Student: The target is the YfcL protein from Aliiglaciecola, or possibly one domain of it: MSQQPLEHFIQQAETQLDQVVDSGTDDELFIASYLHGHFSLIASQALNSEKADVATLDALLTNNLNDAFAQNELEPEDQKKVMTLWQSLLDA

The starting minibinder is: SVAEKWERVIEEAIKKSKPRRQILLPLIKGFINKKFNSLGEEKEKLKEELQDLMEKIEEVLAKDN

Computed backbone of the complex, before any changes:
């Protein structure tokens, strides 16, 4: 029922991430690729959730990213860049 | 090109950022998988270039250990 808006958001976010790959700086490519990897996993999970909406996707992805950040996969500066990019996708 | 961007990203990560070096391989693998689900001939060339870069990364990471 609410899954169609989520599917639309996911497709839009995928398109925007692809555009960063094509037109972004080297640093933006790295950040977008990092976010996209986590996003792909969590988007599939959100589509299978009981309440498949964008708010659920945001919560799941934010938790997943915070767990990854706690493992020191990224420098703090990169962590901020990832979250900034994610927020820009949400605001689009 | 995208392959040239990745080459520069790899070079900078090797010089500058230990955490970035550690995740380069899974990151590039994920990028290849996403980009090549609907492949054309031009995309196959990019895939080969990125796989070559991944081999070079594996060599660098092996020396880090």
């Amino acid at each position: 029922m609410s899954q169609q808006p989520l599917e639309h958001f996911i497709q839009q976010a995928e398109t925007q991430l692809d555009q960063v790959v094509d037109s972004g700086t080297d640093d933006e490519l790295f950040i977008a690729s990092y976010l996209h990897g986590h996003f792909s996993l969590i988007a599939s999970q959100a589509l299978n959730s009981e309440k498949a909406d964008v708010a659920t996707l945001d919560a799941l992805l934010t938790n997943n990213l915070n767990d990854a950040f706690a493992q020191n996969e990224l420098e703090p500066e990169d962590q901020k860049k990832v979250m900034t990019l994610w927020q820009s996708l949400l605001d689009a | 090109s995208v392959a040239e961007k990745w080459e520069r990203v790899i070079e900078e990560a090797i010089k500058k950022s230990k955490p970035r070096r550690q995740i380069l391989l899974p990151l590039i693998k994920g990028f290849i998988n996403k980009k090549f689900n609907s492949l054309g001939e031009e995309k196959e060339k990019l895939k080969e270039e990125l796989q070559d870069l991944m081999e070079k990364i594996e060599e660098v990471l092996a020396k880090d250990n």

Tutor: All the structures and effects on binding we discuss come from computer predictions, not laboratory measurements.

Student: The first trial is Phe31Val, in the binder's second helix, where the phenylalanine rests against the target's Val21. Is the variant predicted to bind more strongly or more weakly than the starting design?

Tutor: More weakly, and it has no reliable placement on the target. Valine is probably too short to cover the hydrophobic surface that the ring reaches.

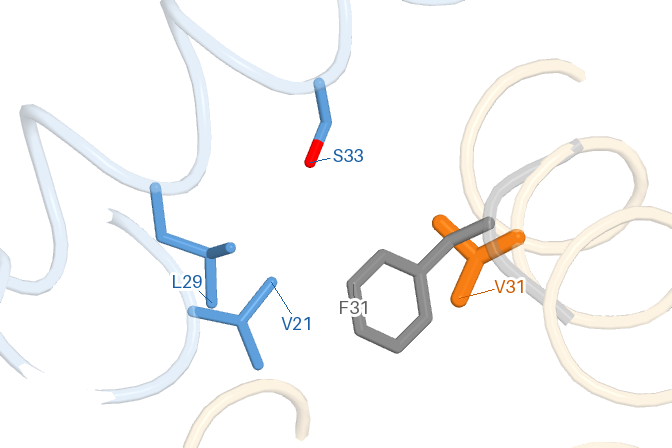
Phe31Val near the target's Val21, Leu29 and Ser33, with the old side chain gray, the new one orange and target residues blue. Dashes in these pictures mark polar contacts in a single prediction; only those that persist from model to model count as bonds in the text.

Student: Next come Trp6Phe, Val9Ala and Arg20Lys. In the first helix, Trp6 touches the target's Leu29 and Ser33, and Val9 its Asp26 and Phe30. In the second, Arg20 forms salt bridges with the target's Asp27 and Asp78. Do the predictions say these substitutions favour binding?

Tutor: They disfavour it, leaving the docking uncertain. Shrinking two hydrophobic side chains may loosen the packing, but their effect cannot be separated from the lysine's.

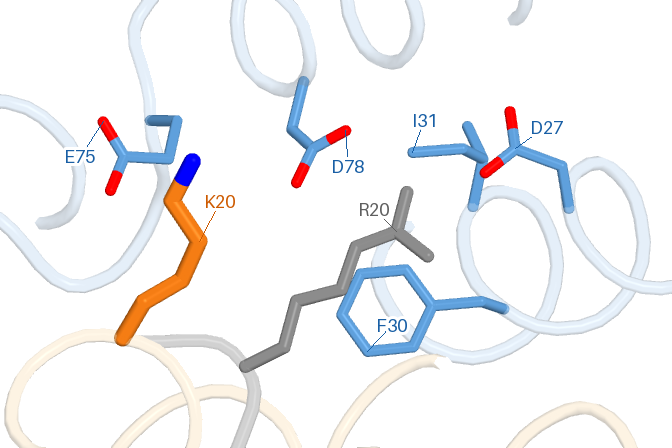
Arg20Lys near the target's Asp27, Phe30 and Asp78.

Student: What about Lys5Gly, Val9Leu and Pro19Gln? Lys5 hydrogen-bonds to the target's backbone at Val21, Asp22 and Gly24, Val9 lies on its Phe30, and Pro19 meets its Leu74 and Glu75. Is this a worse binder in the predictions?

Tutor: Yes, much worse, with no convincing bound arrangement. Glycine cannot make those side-chain hydrogen bonds and tends to destabilize helices, though the other substitutions may contribute.

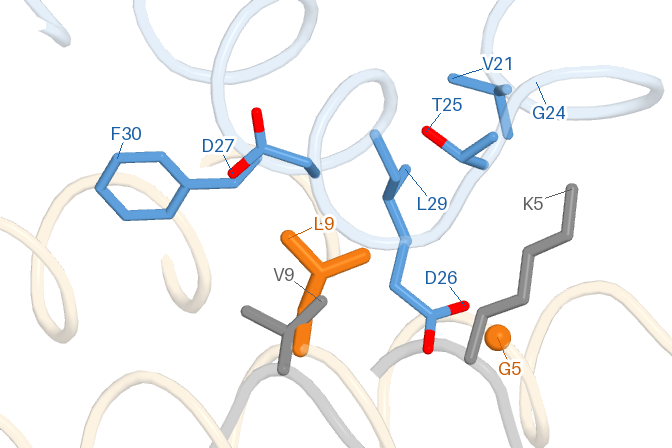
Lys5Gly and Val9Leu near the target's Val21, Gly24, Asp26 and Phe30.

Student: Lys34, in the binder's second helix, leans on the target's His36. Is Lys34Leu expected to increase affinity?

Tutor: No, a large decrease is expected, and the binder's position becomes unclear. The target is acidic overall, so the positive charge may matter more than this contact suggests.

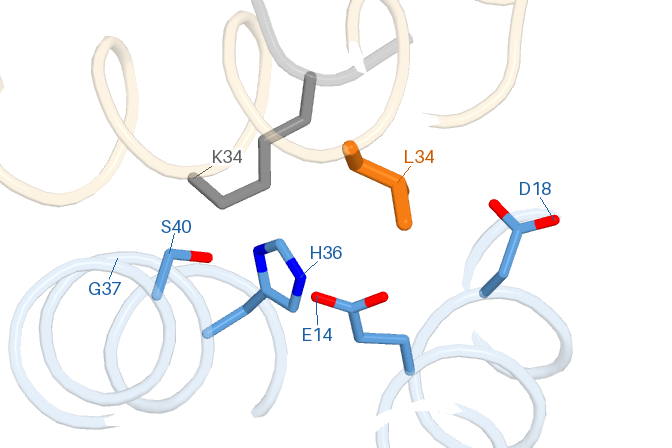
Lys34Leu near the target's Glu14, Asp18 and His36.

Student: Consider Lys5Asp, Arg8Tyr and Lys34Phe. The lysines meet the target's backbone and its His36, respectively, while Arg8 pairs with its Asp26. Does this raise, lower or preserve predicted binding?

Tutor: It lowers it sharply, and no dependable complex emerges. Removing three positive charges and adding a negative one plausibly suits an acidic surface poorly.

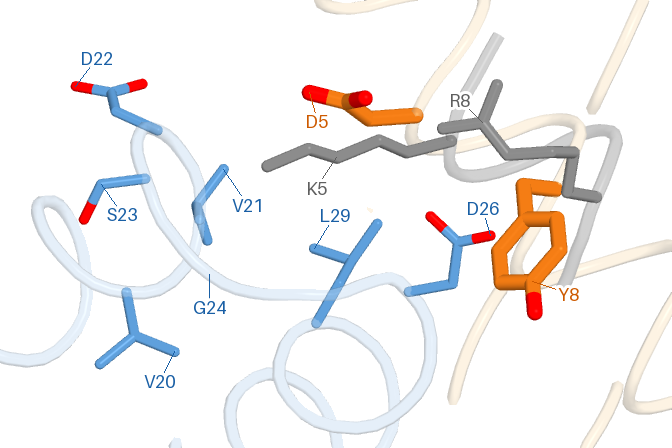
Lys5Asp and Arg8Tyr near the target's Asp22, Gly24 and Asp26.

Student: Now Pro19Ala, Arg20Leu and Phe31Gly, which replace the binder's contacts with the target's Leu74, its Asp27 and Asp78, and its Val21, respectively. Is modelled binding stronger or weaker?

Tutor: Weaker, with the placement in doubt. Losing the ring at position 31 could be enough, given the valine result, but this trial cannot isolate it.

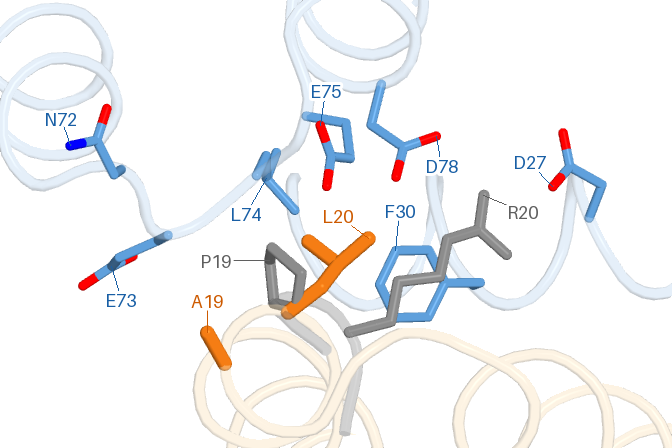
Arg20Leu and Pro19Ala near the target's Asp27, Leu74 and Asp78.

Student: Take Arg8Lys, Arg20Lys and Lys34Ile. The arginines pair with target aspartates, and Lys34 touches the target's His36. Is the combination predicted to favour binding or disfavour it?

Tutor: It strongly disfavours it, and the docking is unreliable. Both arginine substitutions keep their charge, so suspicion falls on another hydrophobic replacement of Lys34, although arginine's reach could also matter.

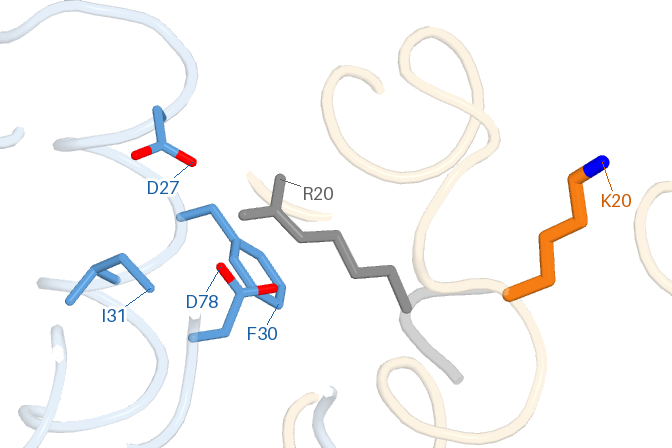
Arg20Lys beside the target's Asp27, Phe30 and Asp78.

Student: The binder's Val9 sits against the target's Asp26 and Phe30. Does Val9Asp make a worse binder in the predictions?

Tutor: Yes, far worse, with no trustworthy fit. A carboxylate here would probably be repelled by the target's aspartate and shielded from water by its aromatic ring.

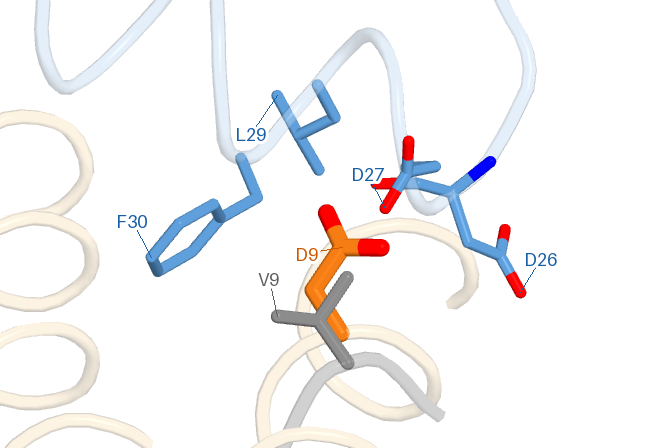
Val9Asp near the target's Asp26, Asp27, Leu29 and Phe30.

Student: Lys5His, Trp6Val and Arg8Tyr all alter the first helix, where the old residues meet the target's backbone around Gly24, its Leu29 and its Asp26. Should we expect higher affinity?

Tutor: No, much lower affinity is expected, and the complex is poorly defined. The helix gives up positive charge and hydrophobic bulk together, and either could be responsible.

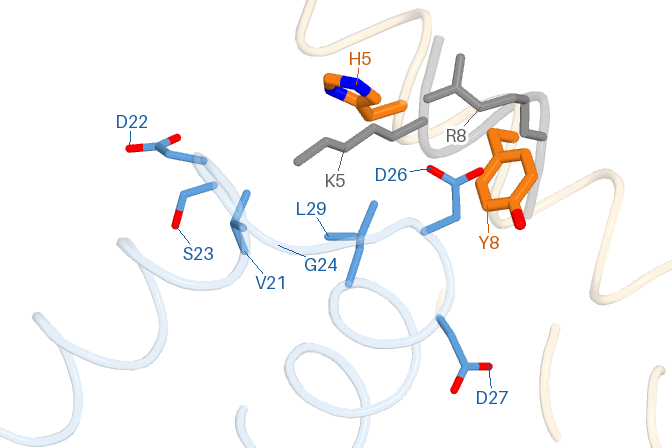
Lys5His and Arg8Tyr near the target's Gly24, Asp26 and Leu29.

Student: Consider Ile23Asn, Phe31Leu and Lys35His, along the second helix. Ile23 touches the target's Phe30 and Tyr34, Phe31 its Val21, and Lys35 pairs with its Asp18. What happens to predicted binding?

Tutor: It falls steeply, leaving no clear binding position. A polar group beside aromatic rings, a smaller hydrophobic side chain and a mostly uncharged histidine might each cost something.

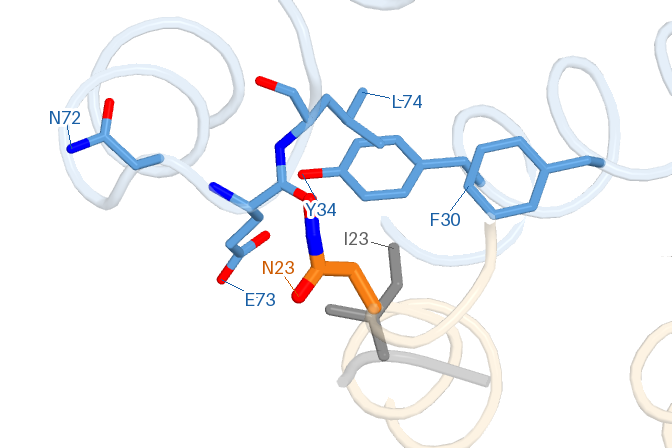
Ile23Asn near the target's Phe30, Tyr34 and Leu74.

Student: Then there are Ser17Gln, Pro19Ser and Ile23Leu. Ser17, in the binder's loop, grazes the target's Glu75, Pro19 meets its Leu74 and Glu75, and Ile23 its Phe30 and Tyr34. Is predicted binding stronger or weaker?

Tutor: Much weaker, and the placement is unresolved. The contacts offer no clear explanation, though proline might help shape the start of the second helix.

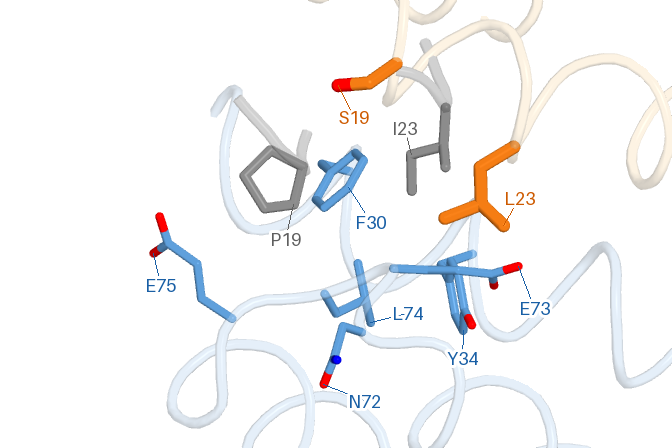
Ile23Leu and Pro19Ser near the target's Phe30, Tyr34, Leu74 and Glu75.

Student: Leu27, within the binder's second helix, lies against the target's Phe30, Ser33 and Tyr34. Does Leu27Pro favour or disfavour binding in the predictions?

Tutor: It favours it, and this becomes the best design so far. Proline only brushes the target's Ser33, Tyr34 and Gly37, but the whole binder shifts. Its Trp6 reaches the target's Val21, while its Arg20 loses the salt bridge to the target's Asp27. Proline often disrupts helices, yet here a bend or a smaller side chain may allow better seating.

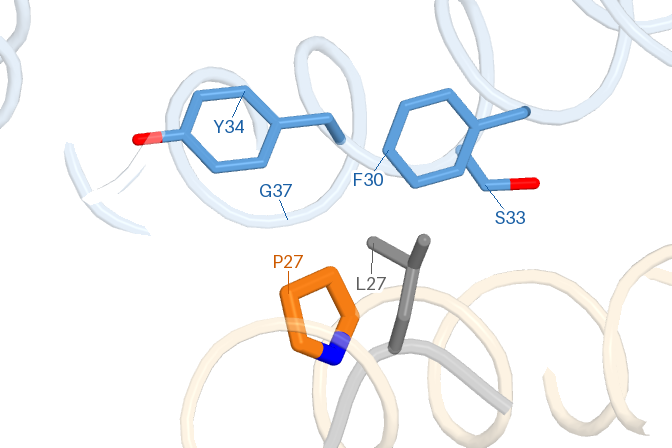
Leu27Pro near the target's Phe30, Ser33, Tyr34 and Gly37.

Student: Onto that design go Glu12Arg, Ser17Asp and Phe31Tyr. Neither Glu12, in the first helix, nor Ser17 has a steady contact. Phe31 now lies among the target's Leu17, Val21, Leu29, Ala32, Ser33 and His36. Is this a worse binder by prediction?

Tutor: No, it is predicted to bind far better, and all three substitutions carry forward. Arg12 forms salt bridges with the target's Asp27 and Asp78 and rests on its Phe30. Tyr31 stays against the target's Leu17, Val21 and His36 and hydrogen-bonds to its Asp18. The binder's Asp17 makes no lasting contact. Reversing a charge beside two aspartates is an attractive explanation, but the credit cannot be divided.

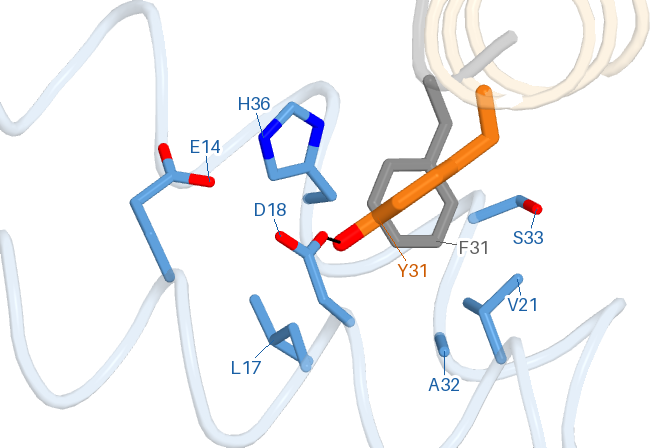
Phe31Tyr near the target's Leu17, Asp18, Val21 and His36.

Student: The binder's Arg20 now touches the target's Asn72 and Glu73, hydrogen-bonding to the backbone of Asn72. Is Arg20Ala expected to increase affinity?

Tutor: Yes, an increase is expected, making this the best design so far. Alanine still touches the target's Glu73. The binder's Ile23 gains contact with the target's Gly37 and His38, and its Leu24 with the target's Ser33, although Tyr31 loses its bond to the target's Asp18. With Arg12 serving the aspartates, the long side chain may be dispensable, and trimming it seems to let the helix settle closer.

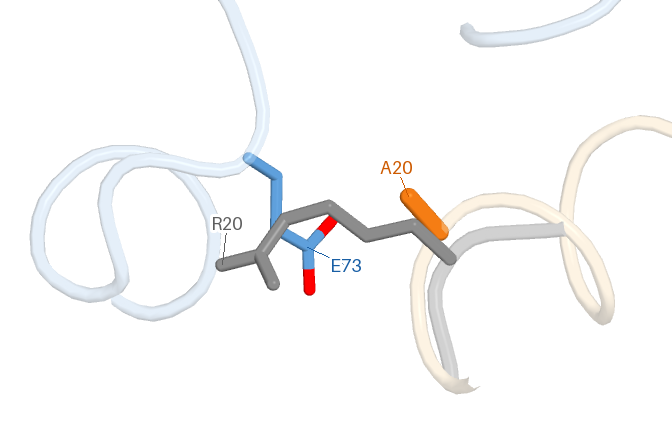
Arg20Ala beside the target's Glu73.

Student: Consider Ile23Phe, where the isoleucine fits against the target's Tyr34, Gly37 and His38. Does it raise, lower or preserve modelled binding?

Tutor: It lowers it greatly. The ring keeps the target's Tyr34 but meets its Ala68 and Glu73 instead of Gly37 and His38. The binder's Leu24 and Pro27 both lose the target's Ser33, suggesting that the bulk displaces the helix.

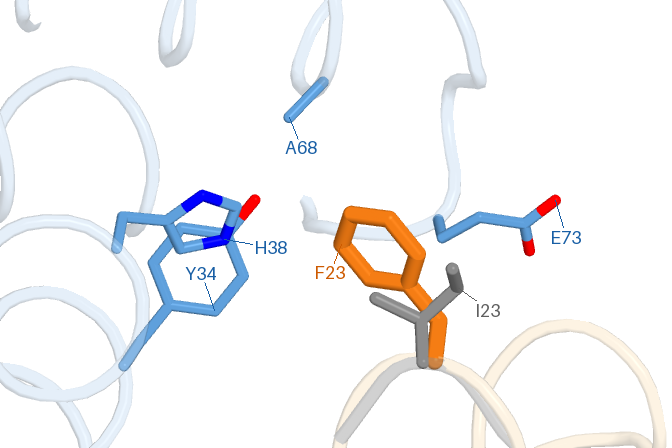
Ile23Phe near the target's Tyr34, His38, Ala68 and Glu73.

Student: Next door, the binder's Leu24 covers the target's Phe30, Ser33 and Tyr34. Is Leu24Asp predicted to be stronger or weaker than the best design so far?

Tutor: Much weaker. Aspartate keeps only the target's Phe30, and the binder's Ala20 and Ile23 lose contacts too. Burying a charge against aromatic rings is probably costly.

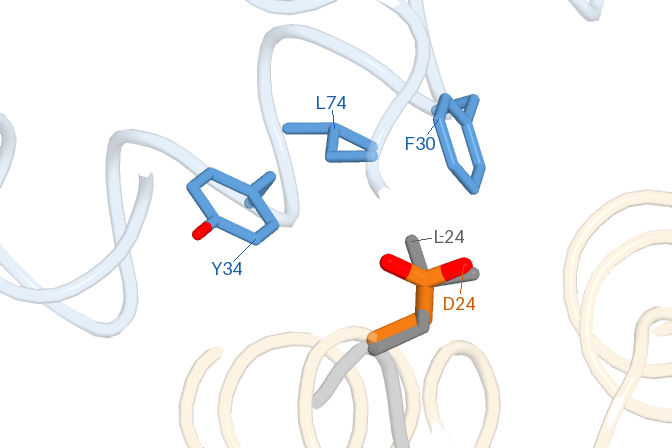
Leu24Asp near the target's Phe30, Tyr34 and Leu74.

Student: Ile23Ser revisits the spot against the target's Tyr34, Gly37 and His38. Is it predicted to favour binding?

Tutor: It disfavours it, though less than phenylalanine does. Serine makes only glancing contact with those residues and the target's Glu73. The site seems to suit a medium-sized hydrophobic side chain.

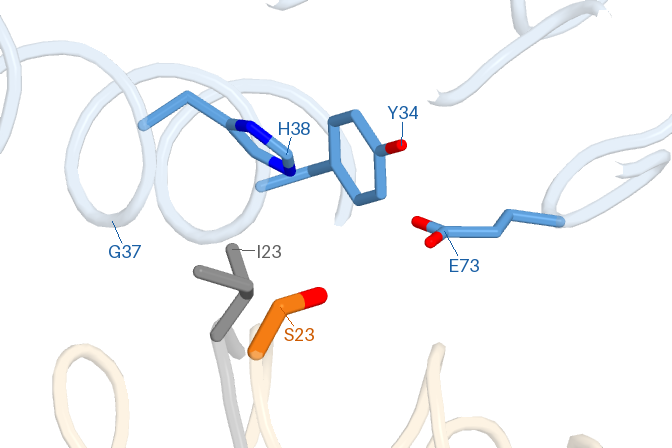
Ile23Ser near the target's Tyr34, Gly37, His38 and Glu73.

Student: The binder's Tyr31 now touches the target's Asp18, Val20, Val21, Ser33 and His36, with a hydrogen bond to the histidine. Does Tyr31Leu leave a worse binder in the predictions?

Tutor: Yes, a worse one. Leucine retains only the target's Asp18 and Val21, and the hydrogen bond goes. As with valine earlier, a smaller aliphatic side chain apparently cannot stand in for the ring.

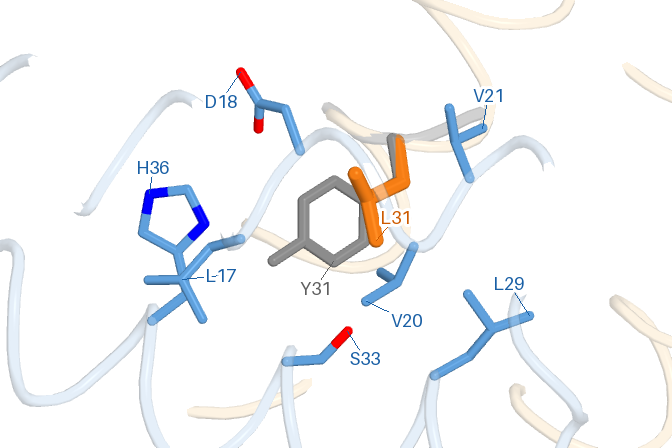
Tyr31Leu near the target's Asp18, Val20, Val21, Ser33 and His36.

Student: Ala13, in the binder's first helix, only skims the target's Phe30. Is Ala13Ile expected to increase affinity?

Tutor: No, a large decrease is expected. Isoleucine does press against the target's Phe30, but the binder's Arg12 loses that ring and its Val9 loses the target's Leu29. The added bulk probably crowds out better contacts.

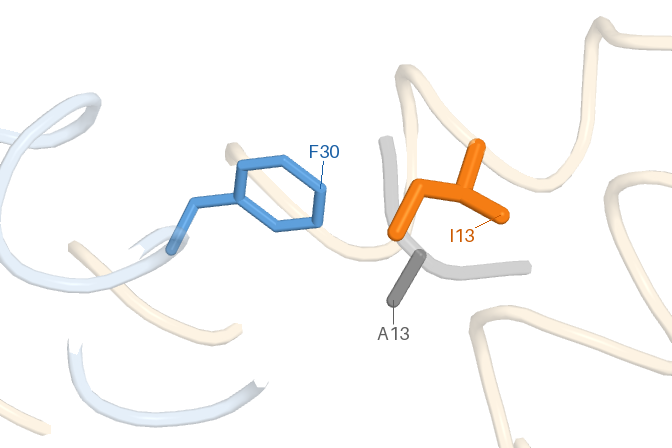
Ala13Ile beside the target's Phe30.

Student: Which design comes out best overall?

Tutor: The one carrying Glu12Arg, Ser17Asp, Arg20Ala, Leu27Pro and Phe31Tyr. It is predicted to bind far better than the starting design, with a confidently modelled interface: SVAEKWERVIERAIKKDKPARQILLPPIKGYINKKFNSLGEEKEKLKEELQDLMEKIEEVLAKDN

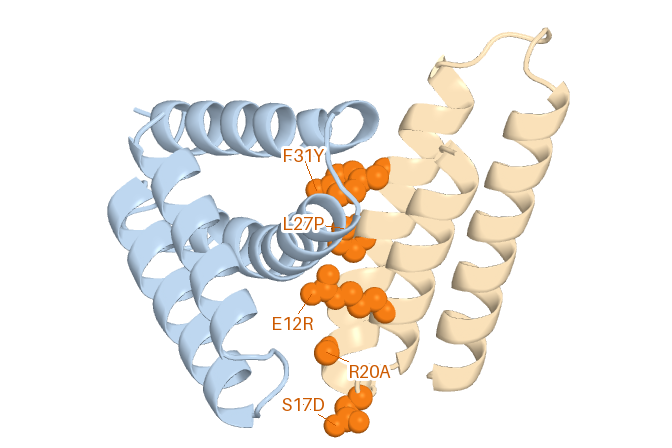
The final complex, with the target pale blue, the binder pale orange and the side chains that differ from the start as orange spheres.

Student: So what does this target want from a binder?

Tutor: The predictions favour a closely fitted hydrophobic centre bordered by positive charges. In the centre, the binder's Trp6 and Val9 cover the target's Leu29, Val9 and Leu24 its Phe30, and Ile23 and Leu24 its Tyr34. Position 31 favours an aromatic ring against the target's Val21 and His36, with tyrosine adding a hydrogen bond.

Around the edge, the binder's Arg8 pairs with the target's Asp26, Arg12 with its Asp27 and Asp78, Lys34 with its Asp18, and Lys35 with its Asp22. The binder's Lys5 bonds to the target's backbone at Gly24. Of these binder positions, only 34 is changed on its own, so the evidence for the others is less direct.

In this arrangement the predictions also favour compact residues: alanine at binder positions 13 and 20, and proline at 27. They argue against aspartate at 9 or 24, a hydrophobic replacement for Lys34, a smaller aliphatic residue at 31, extra bulk at 13, and either a large ring or a small polar side chain at 23.